The target is an alpha/beta hydrolase family protein from Tenacibaculum, possibly a single domain. Its site spans helices, strands and loops near the C-terminus.

Target sequence: MKNNEKRKLIILSDLWGNKEIDWIYGYVSELRNKFEIVFYDVRELASIDTSKEEEESIHKEFLSGGIERAIERLKLEELTKDSILLGFSIGGTIGWKYAIETGLVAKLICISSTRLRYEKVKPSCEIDLYFGNKDTYAPDEKWFEELAINKITLEGGHTIYKKESFSKFISFQLLQ

Starting binder, 64 residues: NKKEIFKKILHIIMHIIIALQKILRKNPDDGVAPKALNALTKLMIELIEAMEKEDDDDDDDDDD

This is the structural model for those sequences.
């Protein structure tokens, strides 16, 4: 039986979700022909009230149960084995924990992911970590040494993933 | 065609990047591979940016 199904690519948003979708399109437009793409607004996964909140307030809601709710909802929605997961900022952190708990992710790409310094174990899958050299949320070198994991460091701050050239670079790698 | 040559260059650089990532997965304490990986990634992003600018400005092709 022929099967034309594309490999699944799960994309997890940053803290702002789908409010600024133009930069997310840079990934989708390059990859839609090879992958079955499923995009998740992590605020919706976490059941966070999206009305009129400041960044700090949204982040606090993620810390007070939102991350766990997002992981549990993602586990119910995504049952495909050997998926690729691309996560930005807090979305990469949600993806990291989902990958550990389910074992369903074959490759995890985390870009500017926050709060990884608190993780004591890594997923068993292939992992690519990206941080700007000016990103103050990046884990320190001790964390990378303790987990035996490398990062790629780029020129830039916390929002390197919003640059079109970076989305083309990541997409080019995934198309290999 | 210059575009085709540069696309081949990007493919070569990306394969080197992927090979360096494999080295680091097996030998996370390697002292050389991270430096090479960061430098090549920077170069590739700069080349992507340069190729985008050339596409926006003009499409005069000189095949040498």
């Amino acid at each position: 039986m022929k099967n034309n199904e594309k490999r699944k690519l799960i994309i997890l948003s940053d803290l702002w979700g789908n409010k600024e979708i133009d930069w997310i399109y840079g990934y989708v437009s390059e990859l839609r022909n090879k992958f079955e793409i499923v995009f998740y607004d992590v605020r919706e996964l976490a059941s966070i009230d999206t009305s009129k909140e400041e960044e700090e307030s949204i982040h606090k809601e993620f810390l007070s149960g939102g991350i766990e709710r997002a992981i549990e909802r993602l586990k119910l929605e995504e049952l495909t084995k050997d998926s690729i997961l691309l996560g930005f900022s807090i979305g990469g952190t949600i993806g990291w924990k989902y990958a550990i708990e389910t074992g369903l992710v074959a490759k995890l790409i985390c870009i500017s992911s926050t709060r990884l310094r608190y993780e004591k174990v890594k997923p068993s899958c292939e992992i690519d970590l990206y941080f700007g050299n000016k990103d103050t949320y990046a884990p320190d070198e001790k964390w990378f040494e303790e987990l035996a994991i490398n990062k790629i460091t780029l020129e830039g701050g916390h929002t390197i993933y919003k640059k079109e050239s970076f989305s083309k670079f990541i997409s080019f790698q995934l198309l290999q | 065609n210059k575009k085709e040559i540069f696309k081949k260059i990007l493919h070569i650089i990306m394969h080197i990047i992927i090979a360096l990532q494999k080295i680091l997965r097996k030998n996370p304490d390697d002292g050389v591979a991270p430096k090479a990986l960061n430098a090549l990634t920077k170069l590739m992003i700069e080349l992507i940016e340069a190729m985008e600018k050339e596409d926006d400005d003009d499409d005069d092709d000189d095949d040498d």

The binder's two helices face the target's Ile152, Leu154, Phe169, Phe172 and their polar neighbours. All structures and binding outcomes here are computed, not measured. Each mutant is built from and compared with the reference, the best design so far. Mutated residues are always the binder's, and their contact partners the target's.

## Mutant 1

Q: Leu10 rests on Phe172, Gln21 hydrogen-bonds to Gln173, and Met51 has no steady partner. Is changing leucine 10 to methionine, glutamine 21 to phenylalanine and methionine 51 to tyrosine deleterious?

A: Yes, it is predicted to be. Met10 only grazes Phe172, Phe21 trades the hydrogen bond for contact with Asp128 and Ile152, and Tyr51 stays unengaged. Packing lost here and elsewhere may explain the decline.

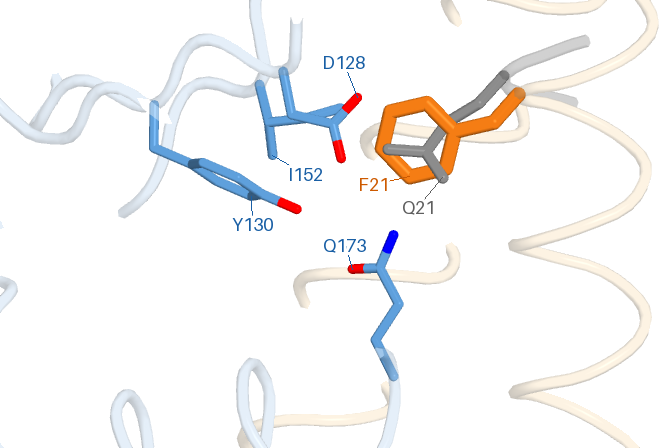
Glutamine 21 to phenylalanine near Asp128, Tyr130, Ile152 and Gln173, with the old side chain gray, the new orange and target residues blue. Here and below, any dashes link polar atoms that lie close in one sampled model; the text counts only contacts that most of the models share.

## Mutant 2

Q: Ile45 lies against Leu154 and Phe169. Could you assess whether isoleucine 45 to valine makes a better or worse binder?

A: A much worse one, by prediction, with no reliable placement on the target. Valine's missing carbon may matter in this particular binder, but no contacts can confirm that.

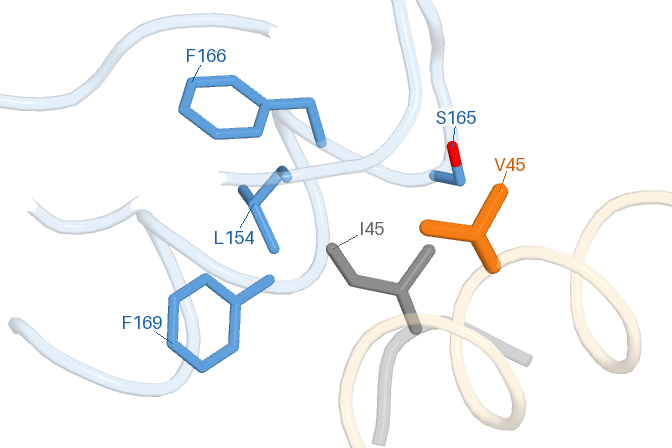
Isoleucine 45 to valine near Leu154, Ser165, Phe166 and Phe169.

## Mutant 3

Q: Pro28, in the loop between the binder's helices, touches Ala148. What happens to binding with proline 28 to phenylalanine?

A: Predicted binding falls steeply, and the binder's position becomes uncertain. Proline's rigidity may shape the loop, or phenylalanine may be too bulky.

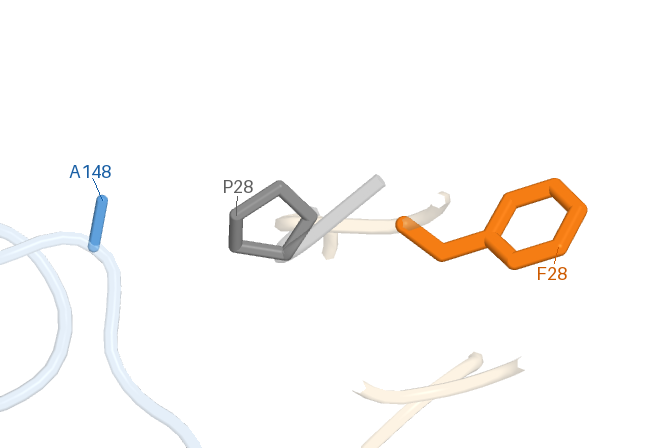
Proline 28 to phenylalanine near Ala148, overlaid on the reference's pose.

## Mutant 4

Q: Met44 sits against Phe169 and Phe172. What is the expected outcome of methionine 44 to phenylalanine?

A: Probably improved binding, and this becomes the reference. Phe44 keeps both partners, although the binder's Ile17 and Ile48 ease off Phe169. A rigid ring plausibly suits this aromatic pair better than flexible methionine.

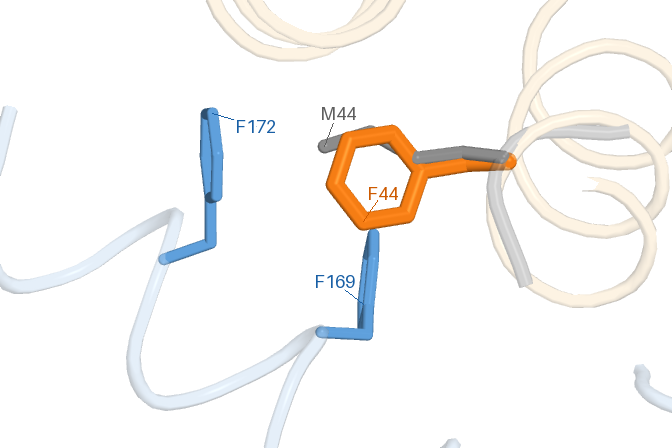
Methionine 44 to phenylalanine beside Phe169 and Phe172.

## Mutant 5

Q: Asn38 hydrogen-bonds to Thr153's backbone, Ile45 meets Leu154 and Phe169, and Glu52 forms a salt bridge with Lys168. How would you classify asparagine 38 to histidine, isoleucine 45 to phenylalanine and glutamate 52 to tryptophan together?

A: Strongly affinity-reducing, as modelled. Phe45 adds Ser165 and Phe166, but His38 loses the hydrogen bond and Trp52 merely leans on Lys168. Crowding or the lost hydrogen bond could be responsible.

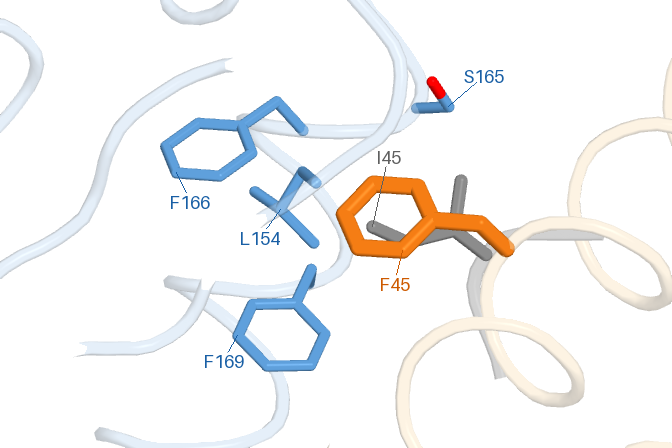
Isoleucine 45 to phenylalanine near Leu154, Ser165, Phe166 and Phe169.

## Mutant 6

Q: Ile17 brushes Phe169 and Gln173, Leu24 touches Asn150, and Ile45 meets Leu154 and Phe169. Do isoleucine 17 to glutamate, leucine 24 to valine and isoleucine 45 to leucine make the binder stickier?

A: No, it is predicted to be far less sticky, and no dependable complex emerges. A charge beside Phe169 may be costly, though no mutation is isolated.

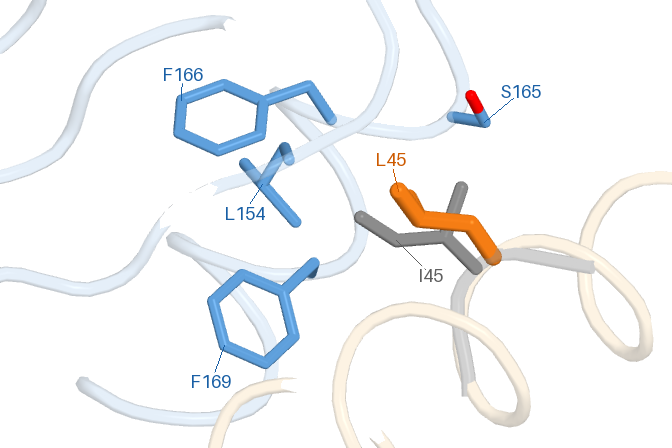
Isoleucine 45 to leucine near Leu154, Ser165, Phe166 and Phe169, overlaid on the reference's pose.

## Mutant 7

Q: Leu37 covers Ile152, while Ala39 and Lys53 lack steady partners. Is changing leucine 37 to asparagine, alanine 39 to lysine and lysine 53 to glutamate deleterious?

A: Yes, severely so in the prediction. Asn37 still touches Ile152, the other two remain unengaged, and the binder's Thr41 leaves Leu154. A polar amide may cover hydrophobic Ile152 poorly.

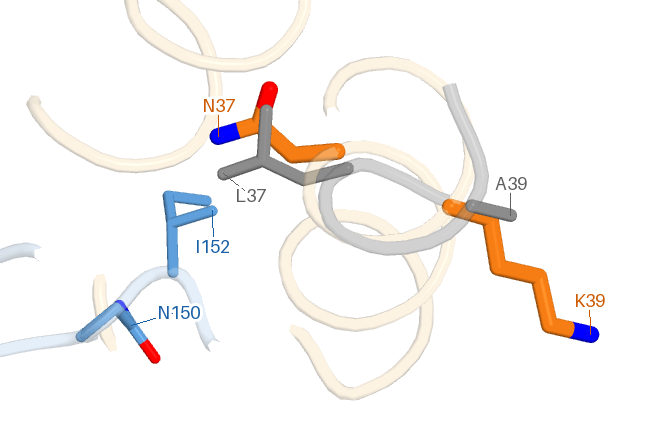
Leucine 37 to asparagine and alanine 39 to lysine, shown with Asn150 and Ile152.

## Mutant 8

Q: His11 rests on Phe172. Does histidine 11 to asparagine make a better or worse binder?

A: Neither; predicted binding stays comparable, and the reference stands. Asn11 only skims Phe172 and Gln176, suggesting that histidine's packing contributes little.

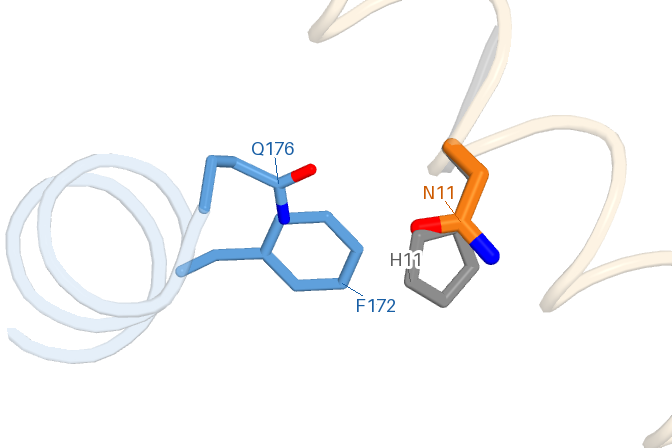
Histidine 11 to asparagine near Phe172 and Gln176.

## Mutant 9

Q: Leu10 touches Phe172, Ile17 brushes Phe169 and Gln173, and Glu52 pairs with Lys168. What happens with leucine 10 to phenylalanine, isoleucine 17 to asparagine and glutamate 52 to aspartate?

A: Predicted binding drops sharply, with no trustworthy arrangement to inspect. As in mutant 6, position 17 turns polar, making it a suspect without proving blame.

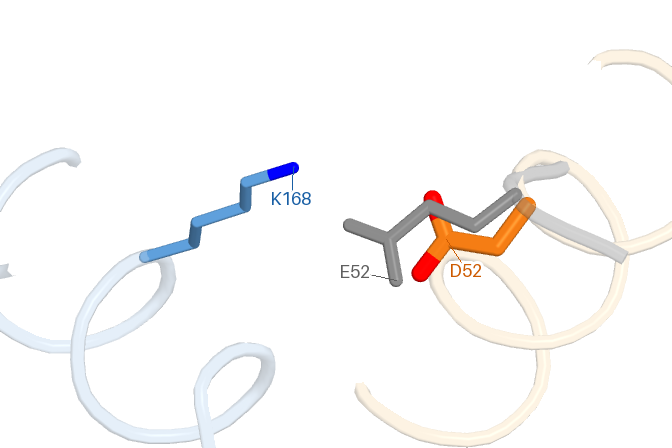
Glutamate 52 to aspartate near Lys168, overlaid on the reference's pose.

## Mutant 10

Q: His15 and Asp29 have no steady partners, and Pro34 touches Asn150. What is expected from histidine 15 to arginine, aspartate 29 to methionine and proline 34 to serine?

A: Improved binding is predicted, and all three enter the reference. Met29 reaches Glu145, Ser34 hydrogen-bonds to Asn150, and the binder's Pro28 gains Ile149; Arg15 stays unengaged. The hydrogen bond and removal of an acid near Glu145 may both help, but credit cannot be divided.

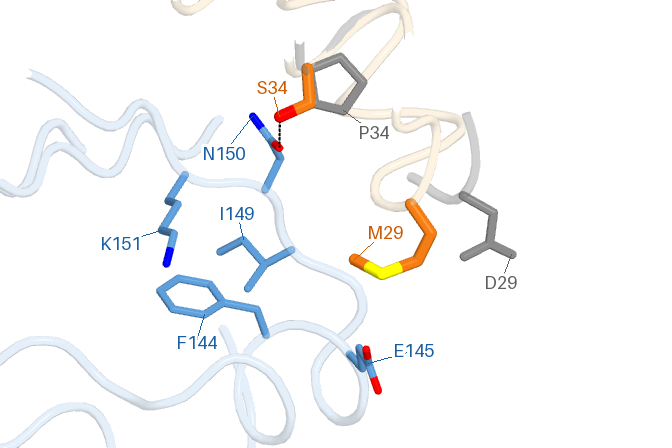
Proline 34 to serine and aspartate 29 to methionine near Phe144, Glu145, Ile149, Asn150 and Lys151.

## Mutant 11

Q: Lys42 and Met51 lack steady partners, while Ile45 meets Leu154 and Phe169. How would you classify lysine 42 to glutamine, isoleucine 45 to valine and methionine 51 to tryptophan?

A: Neutral for predicted affinity, so none is kept. Gln42 hydrogen-bonds to Glu155's backbone, Val45 retains both partners and adds Ser165, and Trp51 finds none. Given mutant 2, valine's cost apparently depends on the rest of the binder.

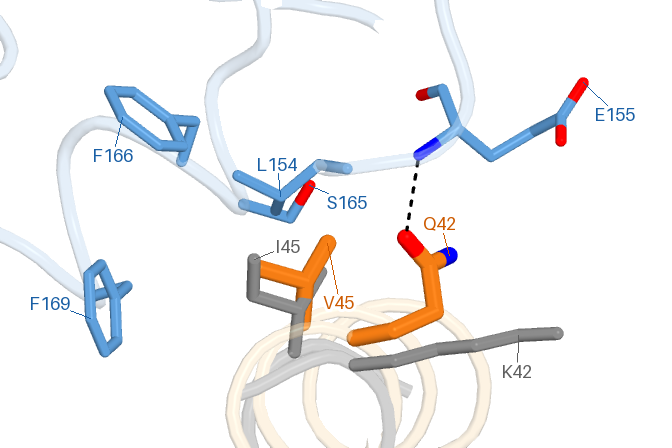
Isoleucine 45 to valine and lysine 42 to glutamine near Leu154, Glu155, Ser165, Phe166 and Phe169.

## Mutant 12

Q: Lys42 has no lasting target contact. Does lysine 42 to glutamine alone make the binder stickier?

A: No, predicted binding is about unchanged. The bond to Glu155's backbone reappears, perhaps only replacing one to water. Lysine stays.

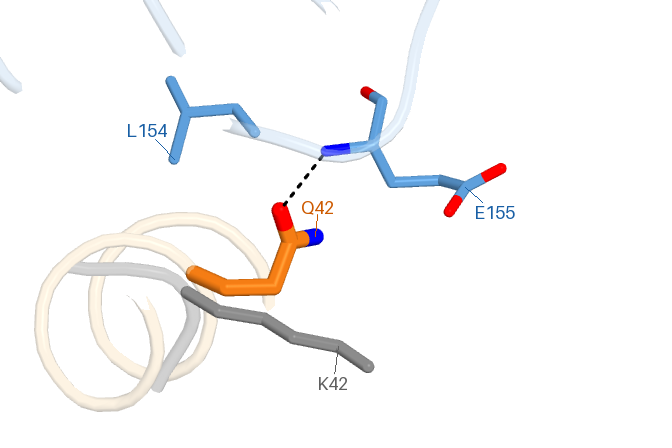
Lysine 42 to glutamine near Leu154 and Glu155.

## Mutant 13

Q: Gln21 hydrogen-bonds to Gln173. Is glutamine 21 to phenylalanine deleterious by itself?

A: No, it is computed to be neutral and is not kept. Phe21 lies against Asp128, Ile152 and Gln173, perhaps offsetting the lost bond. Mutant 1's decline may therefore reflect its other mutations or its earlier background.

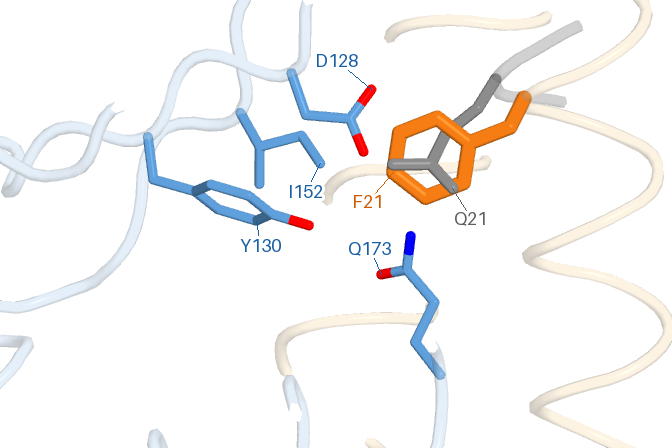
Glutamine 21 to phenylalanine near Asp128, Tyr130, Ile152 and Gln173.

## Mutant 14

Q: Glu52 pairs with Lys168 but sits near like-charged Glu164. Does glutamate 52 to isoleucine make a better or worse binder?

A: Neither, by prediction, so glutamate remains. Ile52 nestles against Glu164, Ser165 and Lys168. New packing and relief from repulsion may balance the lost salt bridge.

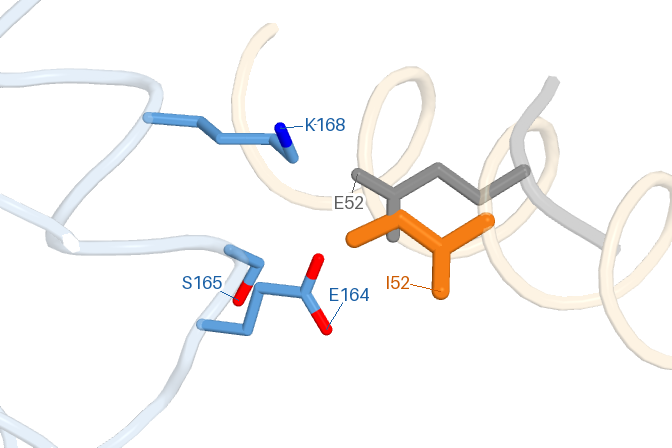
Glutamate 52 to isoleucine near Glu164, Ser165 and Lys168.

## Mutant 15

Q: Met14 spans Phe169, Phe172, Gln173 and Gln176, Arg25 forms salt bridges with Glu126 and Asp128, and Leu37 covers Ile152. What happens with methionine 14 to glutamine, arginine 25 to asparagine and leucine 37 to arginine?

A: Predicted binding goes down. Gln14 retains only Phe172, bonding to its backbone, and Asn25 loses the salt bridges. Arg37 keeps Ile152 and hydrogen-bonds to Asn150 and Lys151's backbone, which seemingly cannot compensate.

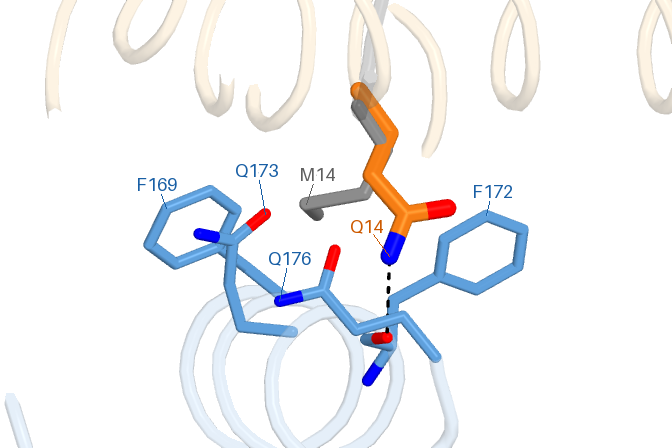
Methionine 14 to glutamine near Phe169, Phe172, Gln173 and Gln176.

## Mutant 16

Q: Met14 spans Phe169, Phe172, Gln173 and Gln176, Thr41 touches Ile152, Leu154 and Phe169, and Glu52 pairs with Lys168. What is expected from methionine 14 to serine, threonine 41 to phenylalanine and glutamate 52 to threonine?

A: Greatly diminished binding is predicted. Ser14 hydrogen-bonds to Gln173 and Gln176 but abandons both rings, and Thr52 loses contact. Phe41 adds Phe166, yet the binder's Ile45 comes off Leu154 and Phe169, suggesting crowding.

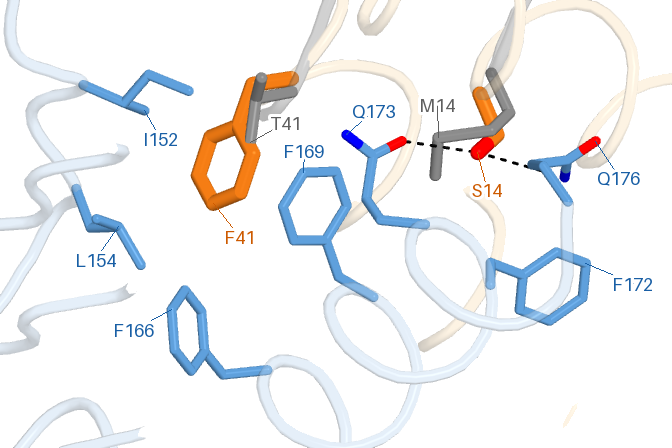
Threonine 41 to phenylalanine and methionine 14 to serine near Ile152, Leu154, Phe166, Phe169, Phe172, Gln173 and Gln176.

## What the target wants

Mutant 10 is the best overall, predicted to bind better than the start through Phe44, Arg15, Met29 and Ser34.

Final sequence: NKKEIFKKILHIIMRIIIALQKILRKNPMDGVASKALNALTKLFIELIEAMEKEDDDDDDDDDD

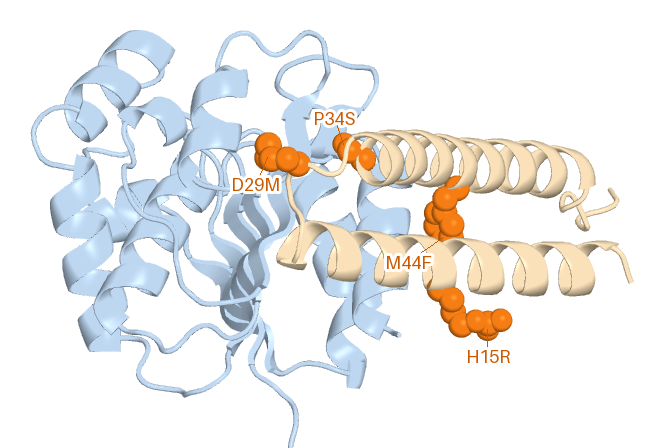
The final complex, with the target pale blue, the binder pale orange and changed side chains as orange spheres.

The predictions favor hydrophobic cover for the target's Phe169 and Phe172, supplied by the binder's Leu10, Met14 and Phe44; the ring at 44 is the only mutation shown to help alone. Binder Leu37, compact Thr41 and Ile45 cover the target's Ile152 and Leu154.

Around this core, they favor keeping binder Pro28 and, more tentatively, Arg25 facing the target's Glu126 and Asp128, Met29 against Glu145, Ser34 bonding to Asn150, and Asn38 bonding to Thr153's backbone. Binder positions 11, 21, 42 and 52 each tolerate a substitution.

They disfavor polar replacements at binder positions 14, 17 and 37 and large rings at 41 or 45, although that evidence comes only from combined mutations. Valine at 45 is risky, and extra hydrogen bonds alone do not guarantee better predicted binding.